Mutating a nanobody against a Pectobacterium prophage protein

The surface that the nanobody covered on this Pectobacterium prophage protein was mostly helical. Leucines and small residues made up much of it, with polar and charged side chains scattered among them. All structures and binding outcomes here came from prediction, and none was measured.

Target sequence: MNGQHLEVVTCVEHANVMNKQARAVLSMWLDSLSNEAQDEEEANLVAAVLSLVAGAINHLDKATEVRNAPTSTK

Starting nanobody: EVQLVESGGGVVQPGRSLRLSCAASGFRIKYYSMHWVRQAPGKGLEWIGNILRDGSTSYNPSLKSLVTISRDDSTNTLYLQMNSLRAEDTAIYYCARSFLDYPSSDVSELDSWGKGTLVTVSS

Predicted complex (target, then binder):
């Protein structure tokens, strides 16, 4: 592997850290919303974006050989 | 803090039914995909099924006629109804959460797991 390959992997890893930070913020945002009707539309929107960010994380994990070896597979 | 606590396990006779519960805290289950997974002694994890945000369910084809997943958003509780239990249904049963809101049997995508509840089907 040359320096160009290492540079690409590092960029992907940094992007994934940013996505994981976004997921944390979106989760906190969703948890702060009430079950009342005034918040329902916002909660559904936040949950939808959360799903998209989680999907991106899943793809980037696979690309960097964080091959989803969860501790629960035993 | 996200927590999932399964209950309702125990020893049951073959042919009987059993309903497992999963009490969730630290998040609202209505906004996530929730899953049931089991592990029989000496075996790997077996995905049972899920329920998505919109309430739609998907099941492992080999178990589809025997299980039903439901949830009660007002009590933040996930359920697994199992019917016609057999000795091969003896396993530890786990509930788990996913951020991903689509049908998927890939257990590596589950982010939070309960500690499990043991079901023993014994004559």
């Amino acid at each position: 592997m040359n320096g160009q390959h290492l540079e690409v992997v590092t960029c992907v890893e940094h992007a994934n850290v940013m996505n994981k930070q976004a997921r944390a913020v979106l989760s906190m945002w969703l948890d702060s919303l009430s079950n009342e009707a005034q918040d329902e539309e916002e909660a559904n929107l936040v949950a939808a974006v959360l799903s998209l960010v989680a999907g991106a994380i899943n793809h980037l994990d696979k690309a960097t050989e964080v091959r989803n070896a969860p501790t629960s597979t035993k | 803090e996200v927590q999932l606590v399964e209950s309702g396990g125990g020893v049951v006779q073959p042919g009987r039914s059993l309903r497992l519960s999963c009490a969730a805290s630290g998040f609202r289950i209505k906004y996530y995909s929730m899953h049931w997974v089991r592990q029989a002694p000496g075996k790997g994890l077996e995905w049972i099924g899920n329920i998505l945000r919109d309430g739609s369910t998907s099941y492992n084809p080999s178990l589809k006629s025997l299980v039903t997943i439901s949830r009660d958003d007002s009590t933040n509780t996930l359920y697994l109804q199992m019917n016609s239990l057999r000795a091969e249904d003896t396993a530890i049963y786990y509930c788990a959460r996913s951020f991903l809101d689509y049908p998927s049997s890939d257990v590596s995508e589950l982010d939070s797991w309960g500690k499990g509840t043991l079901v023993t089907v014994s004559s």

Residues are numbered sequentially along each chain, not by an antibody scheme. At the start, the binder's CDR1 lay around target L30 and N35, CDR2 touched target A47, and CDR3 reached from target R23 to K62. Each candidate was made from, and compared with, the best design so far, called the reference.

Candidate 1. The predicted binding verdict on F27→N in the binder was no real change. This CDR1 phenylalanine only grazed target D31, as did the asparagine, which suggests that the ring contributed little. Binder R28 picked up packing against target N35, but the reference kept F27.

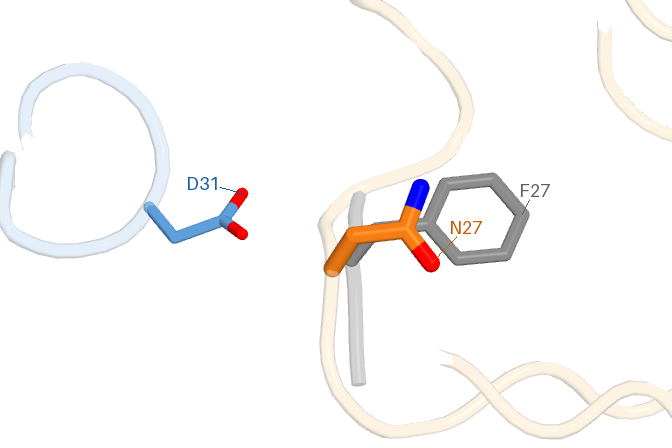
F27→N beside target D31, with the old side chain in gray, the new one in orange and target residues in blue. Only one of the repeated predictions is pictured each time, with dashes for its possible hydrogen bonds; the text follows the consensus of the predictions, so the two can differ.

Candidate 2. A mutation was made in the binder's CDR3: D111→Q. The predicted outcome for binding was an improvement. The aspartate had no stable target contact, while the glutamine brushed target R23. Elsewhere, target D31 gained a hydrogen bond from binder Y32 and a salt bridge from binder R97, and binder R28 traded its hydrogen bonds to the target backbone for packing on N35. The benefit may therefore have been indirect. Q111 was carried forward.

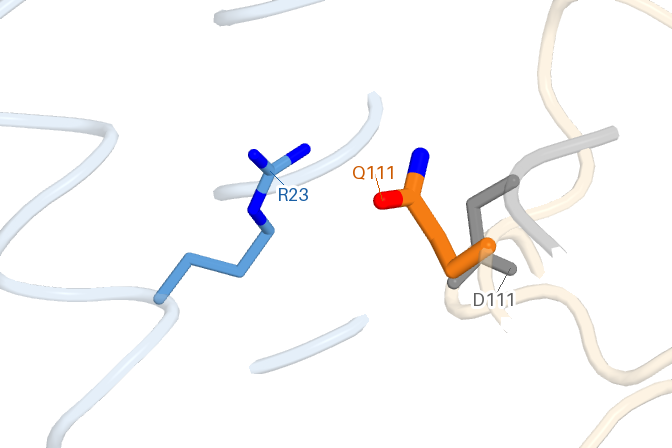
D111→Q shown with target R23.

Candidate 3. Predicted affinity following Y32→S turned out higher. The CDR1 tyrosine had rested on target L30 and L50 and hydrogen-bonded to D31, whereas serine made no lasting contact. Binder F27 now packed against target D31 and binder D101 engaged target S51, although binder E109 lost its hydrogen bond to target N58. Removing a bulky ring may have let the loops settle better. S32 joined the reference.

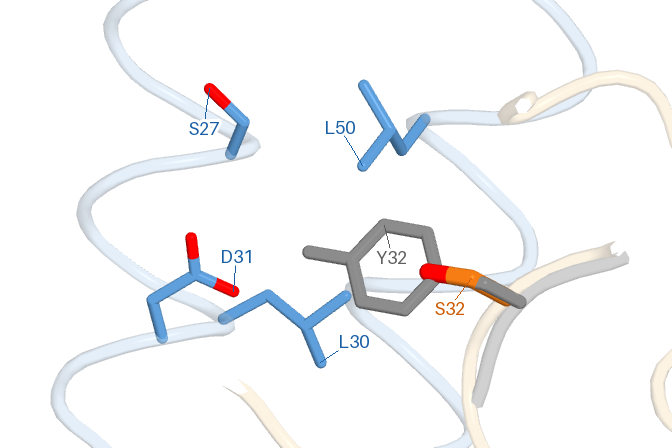
Y32→S with target S27, L30, D31 and L50.

Candidate 4. For the reversion Q111→D, the computed verdict was much worse binding. In the reference, Q111 now hydrogen-bonded to target R23; with aspartate, the binder could not be placed reliably. A negative charge might seem a natural partner for arginine, but the shorter side chain perhaps could not reach it. Q111 stayed.

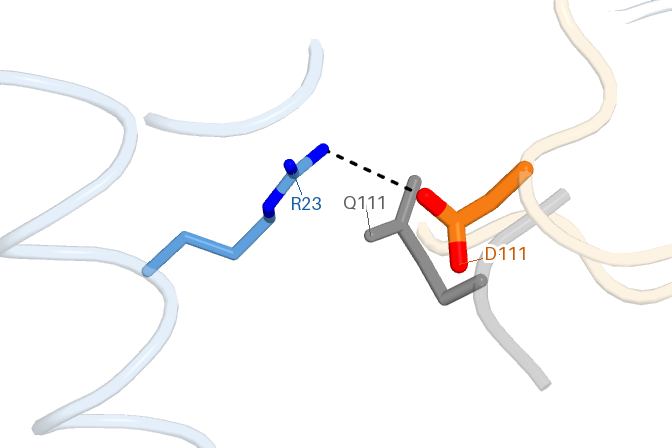
Q111→D next to target R23.

Candidate 5. Two mutations were made in CDR3: F99→I and D106→H. The predicted outcome was a steep decline in binding, with no dependable model of the complex. F99 had packed against target R23, S27 and L50, and D106 had formed a salt bridge with target K62. Losing the ring, the charge or both could have been responsible, and neither mutation was kept.

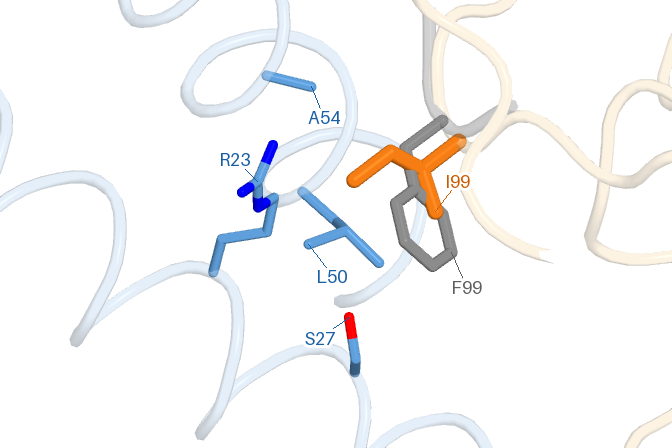
F99→I among target R23, S27, L50 and A54.

Candidate 6. Modelled affinity after E109→L came out about the same. Leucine packed against target N58, which the CDR3 glutamate had only skimmed, and the backbones of binder D73 and D101 gained hydrogen bonds to target N35 and S51, respectively. These added contacts brought no clear advantage, so the reference stood.

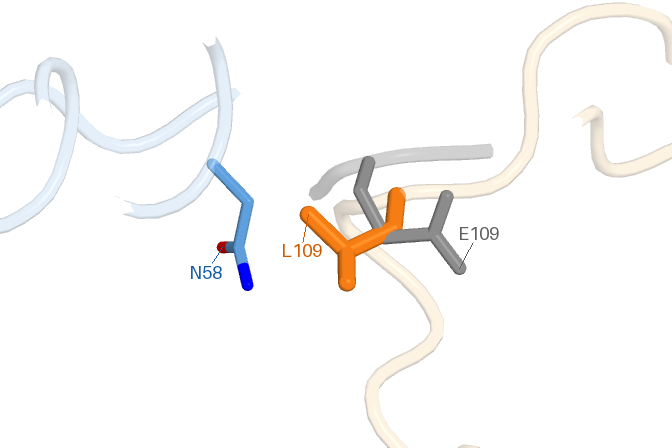
E109→L beside target N58.

Candidate 7. The verdict on F99→W in the binder was weaker predicted binding. Tryptophan kept the contacts with target R23, S27 and L50, reached L30, and hydrogen-bonded through its backbone to S51. However, binder D101 lost its hold on target S51, and binder Q111 lost its hydrogen bond to target R23. The larger ring may have fitted less comfortably, and F99 was retained.

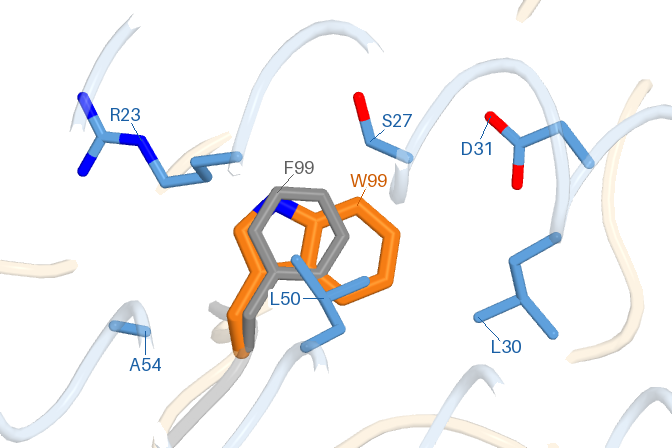
F99→W with target R23, S27, L30 and L50.

Candidate 8. The binder received the mutation Q111→H. The expected outcome for binding was essentially no change. The hydrogen bond to target R23 gave way to a glancing touch, while salt bridges appeared from binder K30 to target E40 and from binder E109 to target K62. Gains and losses possibly cancelled, and the reference kept glutamine.

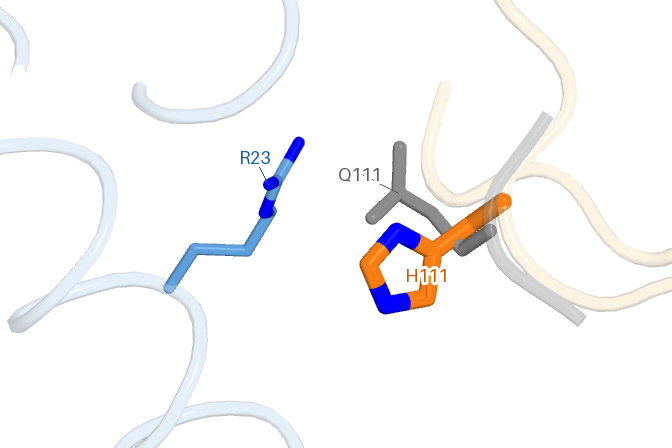
Q111→H near target R23.

Candidate 9. Computed affinity following F99→N turned out far lower. Where phenylalanine had lain against target R23, S27 and L50, asparagine gave no trustworthy bound arrangement. A small polar amide probably could not replace a broad nonpolar face against leucine and the arginine's hydrocarbon stem. The mutation was dropped.

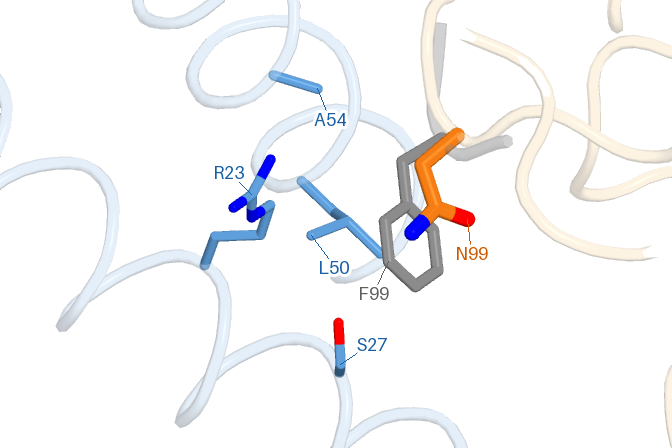
F99→N with target R23, S27, L50 and A54.

Candidate 10. For L100→Y in CDR3, the predicted verdict was improved binding. Leucine had packed on target A54, and tyrosine covered G55 as well. Alanine and glycine leave a shallow patch on a helix, which plausibly suited a flat ring. Binder Y31 also gained packing on target N44, binder E109 regained its hydrogen bond to target N58, and binder D101 switched to holding target S51 through its backbone. Y100 entered the reference.

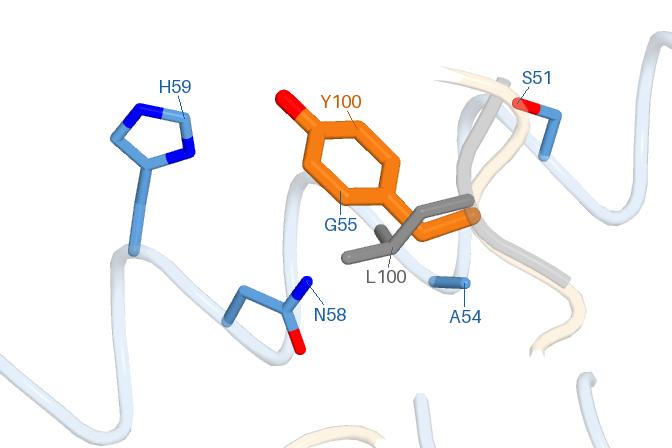
L100→Y alongside target S51, A54, G55 and N58.

Candidate 11. The neighboring binder residue was mutated: D101→T. The predicted outcome for binding was a large decline. Threonine kept the backbone hydrogen bond to target S51 and added side-chain hydrogen bonding and packing there. Yet the binder shifted on the target, and its Y31 lost contact with target N44 while bonding to the backbone of target S34. The local gain may have cost the overall fit. D101 stayed.

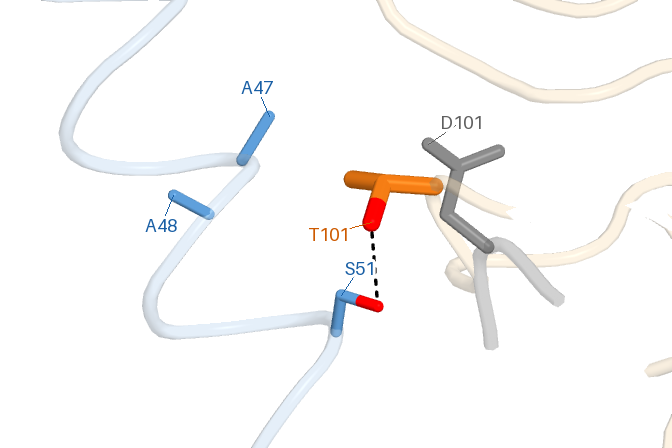
D101→T with target A47, A48 and S51.

Candidate 12. Predicted affinity after R28→Y together with F99→S was far lower. Binder R28 had leaned on target N35, and F99 on target R23, S27 and L50, but the mutant found no convincing position. The earlier results at position 99 made the lost ring the likelier cause, although R28→Y was not tested alone. Both were discarded.

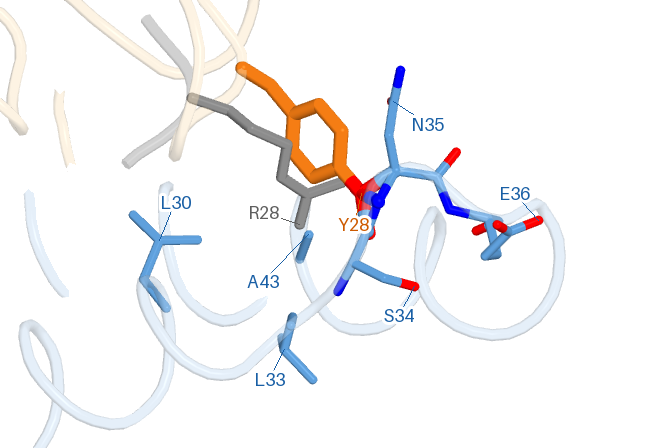
R28→Y near target L30, L33, S34 and N35.

Candidate 13. The modelled verdict on F27→Y with R53→T was much poorer binding. F27 had only grazed target D31, and Y27 instead made a backbone hydrogen bond to target S34. In CDR2, the short threonine lost the packing that arginine had provided on target A47. The binder moved, and its R28 came off target N35. Either mutation could have driven this, and the reference was unchanged.

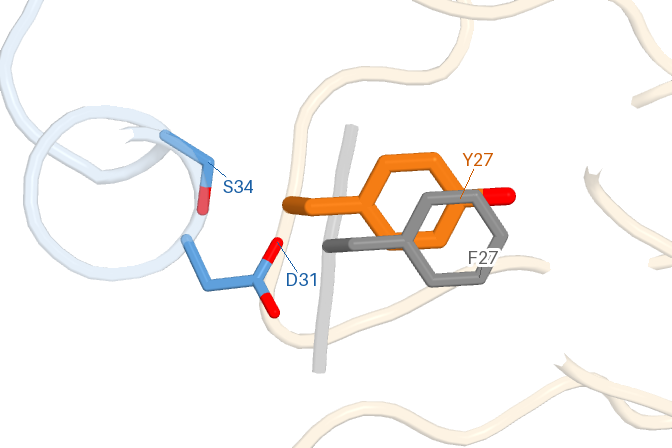
F27→Y with target D31 and S34.

Candidate 14. A mutation was made in CDR3: Y100→D. The computed outcome for binding was a decline. Aspartate still touched target A54 and hydrogen-bonded to N58, but left G55 uncovered. Binder D101 and E109 lost their hydrogen bonds to target S51 and N58, and E109 sat near the like charge of target D61. Reduced coverage and repulsion may both have mattered. Y100 remained.

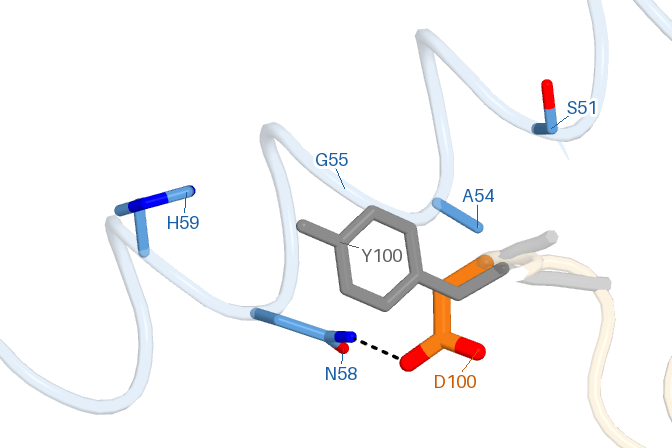
Y100→D alongside target S51, A54, G55 and N58.

Candidate 15. Expected affinity following Q111→Y turned out roughly unchanged. Tyrosine packed against target R23, which glutamine touched only lightly in this reference. Binder R53 gained a hydrogen bond to target N44, and the backbones of binder F99 and target S51 bonded too. The contacts did not explain the lack of benefit, and Q111 was kept.

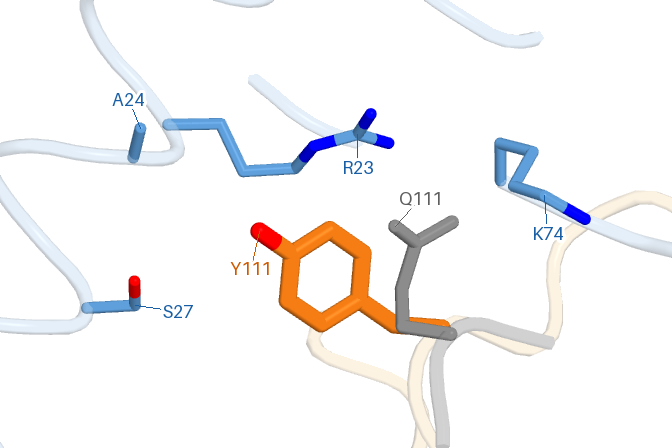
Q111→Y with target R23, A24 and S27.

Candidate 16. The verdict on F99→W, this time beside Y100, was far weaker predicted binding. Tryptophan again added target L30 to the packing on R23, S27 and L50, and no lost contact accounted for the drop. Crowding between the adjacent large rings was one possibility. The reference kept F99.

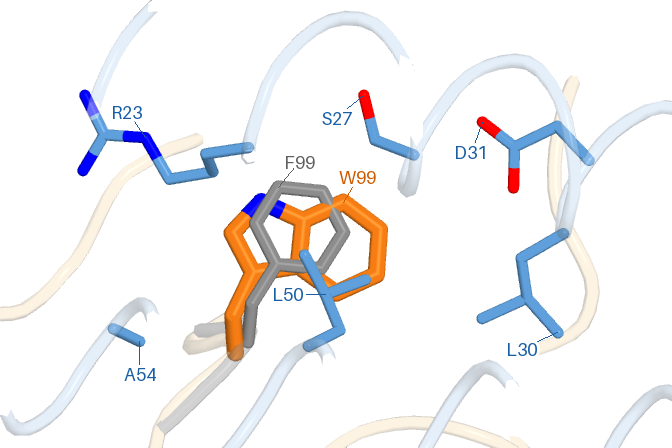
F99→W among target R23, S27, L30, D31, L50 and A54.

Candidate 17. Two mutations were made in CDR3: S108→A and E109→L. The predicted outcome for binding was an improvement. Serine had made no persistent contact, while alanine lightly touched target N58; leucine kept the glutamate's packing on N58 without its hydrogen bond. Binder F99 gained a backbone-to-backbone hydrogen bond with target S51, and binder Q111 packed against target R23. A less polar segment may have seated the loop better. E109→L alone had been neutral in an earlier reference, so neither mutation could take sole credit. Both were kept.

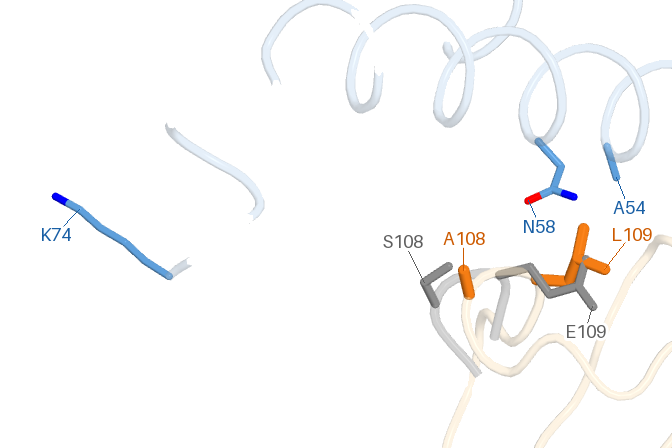
S108→A and E109→L with target A54, N58 and K74.

Candidate 17 was the best design overall, carrying Y32→S, L100→Y, S108→A, E109→L and D111→Q. It was predicted to bind far better than the starting nanobody, with moderate confidence in the modelled interface.

Final nanobody: EVQLVESGGGVVQPGRSLRLSCAASGFRIKYSSMHWVRQAPGKGLEWIGNILRDGSTSYNPSLKSLVTISRDDSTNTLYLQMNSLRAEDTAIYYCARSFYDYPSSDVALLQSWGKGTLVTVSS

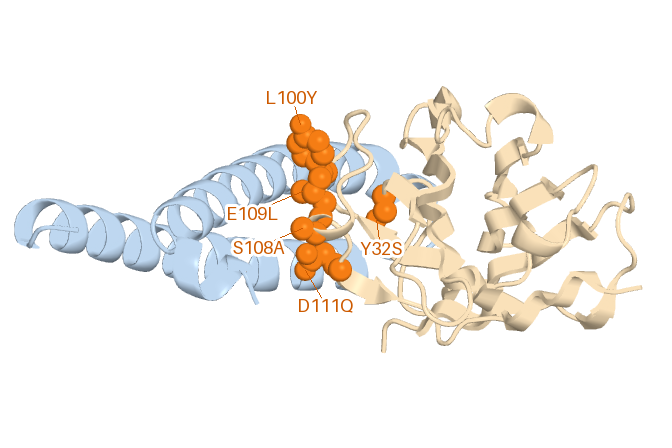
The final complex, with the target in pale blue, the binder in pale orange and side chains that differ from the start as orange spheres.

For this target, the predictions favored an interface carried mainly by CDR3. Binder position 99 did best with phenylalanine against target R23, S27 and L50, and position 100 with tyrosine over the shallow patch at target A54 and G55. Aspartate was preferred to threonine at binder 101, beside target S51. At binder 111, near target R23, glutamine beat aspartate, and histidine and tyrosine did about as well as glutamine. The models also favored a small serine at binder 32, and alanine with leucine at 108 and 109 beside target N58.

Around that core, the final model had binder R28 on target N35, Y31 on target L30, A43 and N44, and R53 on target A47, with salt bridges from binder R97 to target D31 and binder D106 to target K62. None of these supporting binder positions was mutated alone. The predictions argued against enlarging or shrinking F99, against aspartate at binder 100 or 111, and against mutations that added local contacts while shifting the binder as a whole.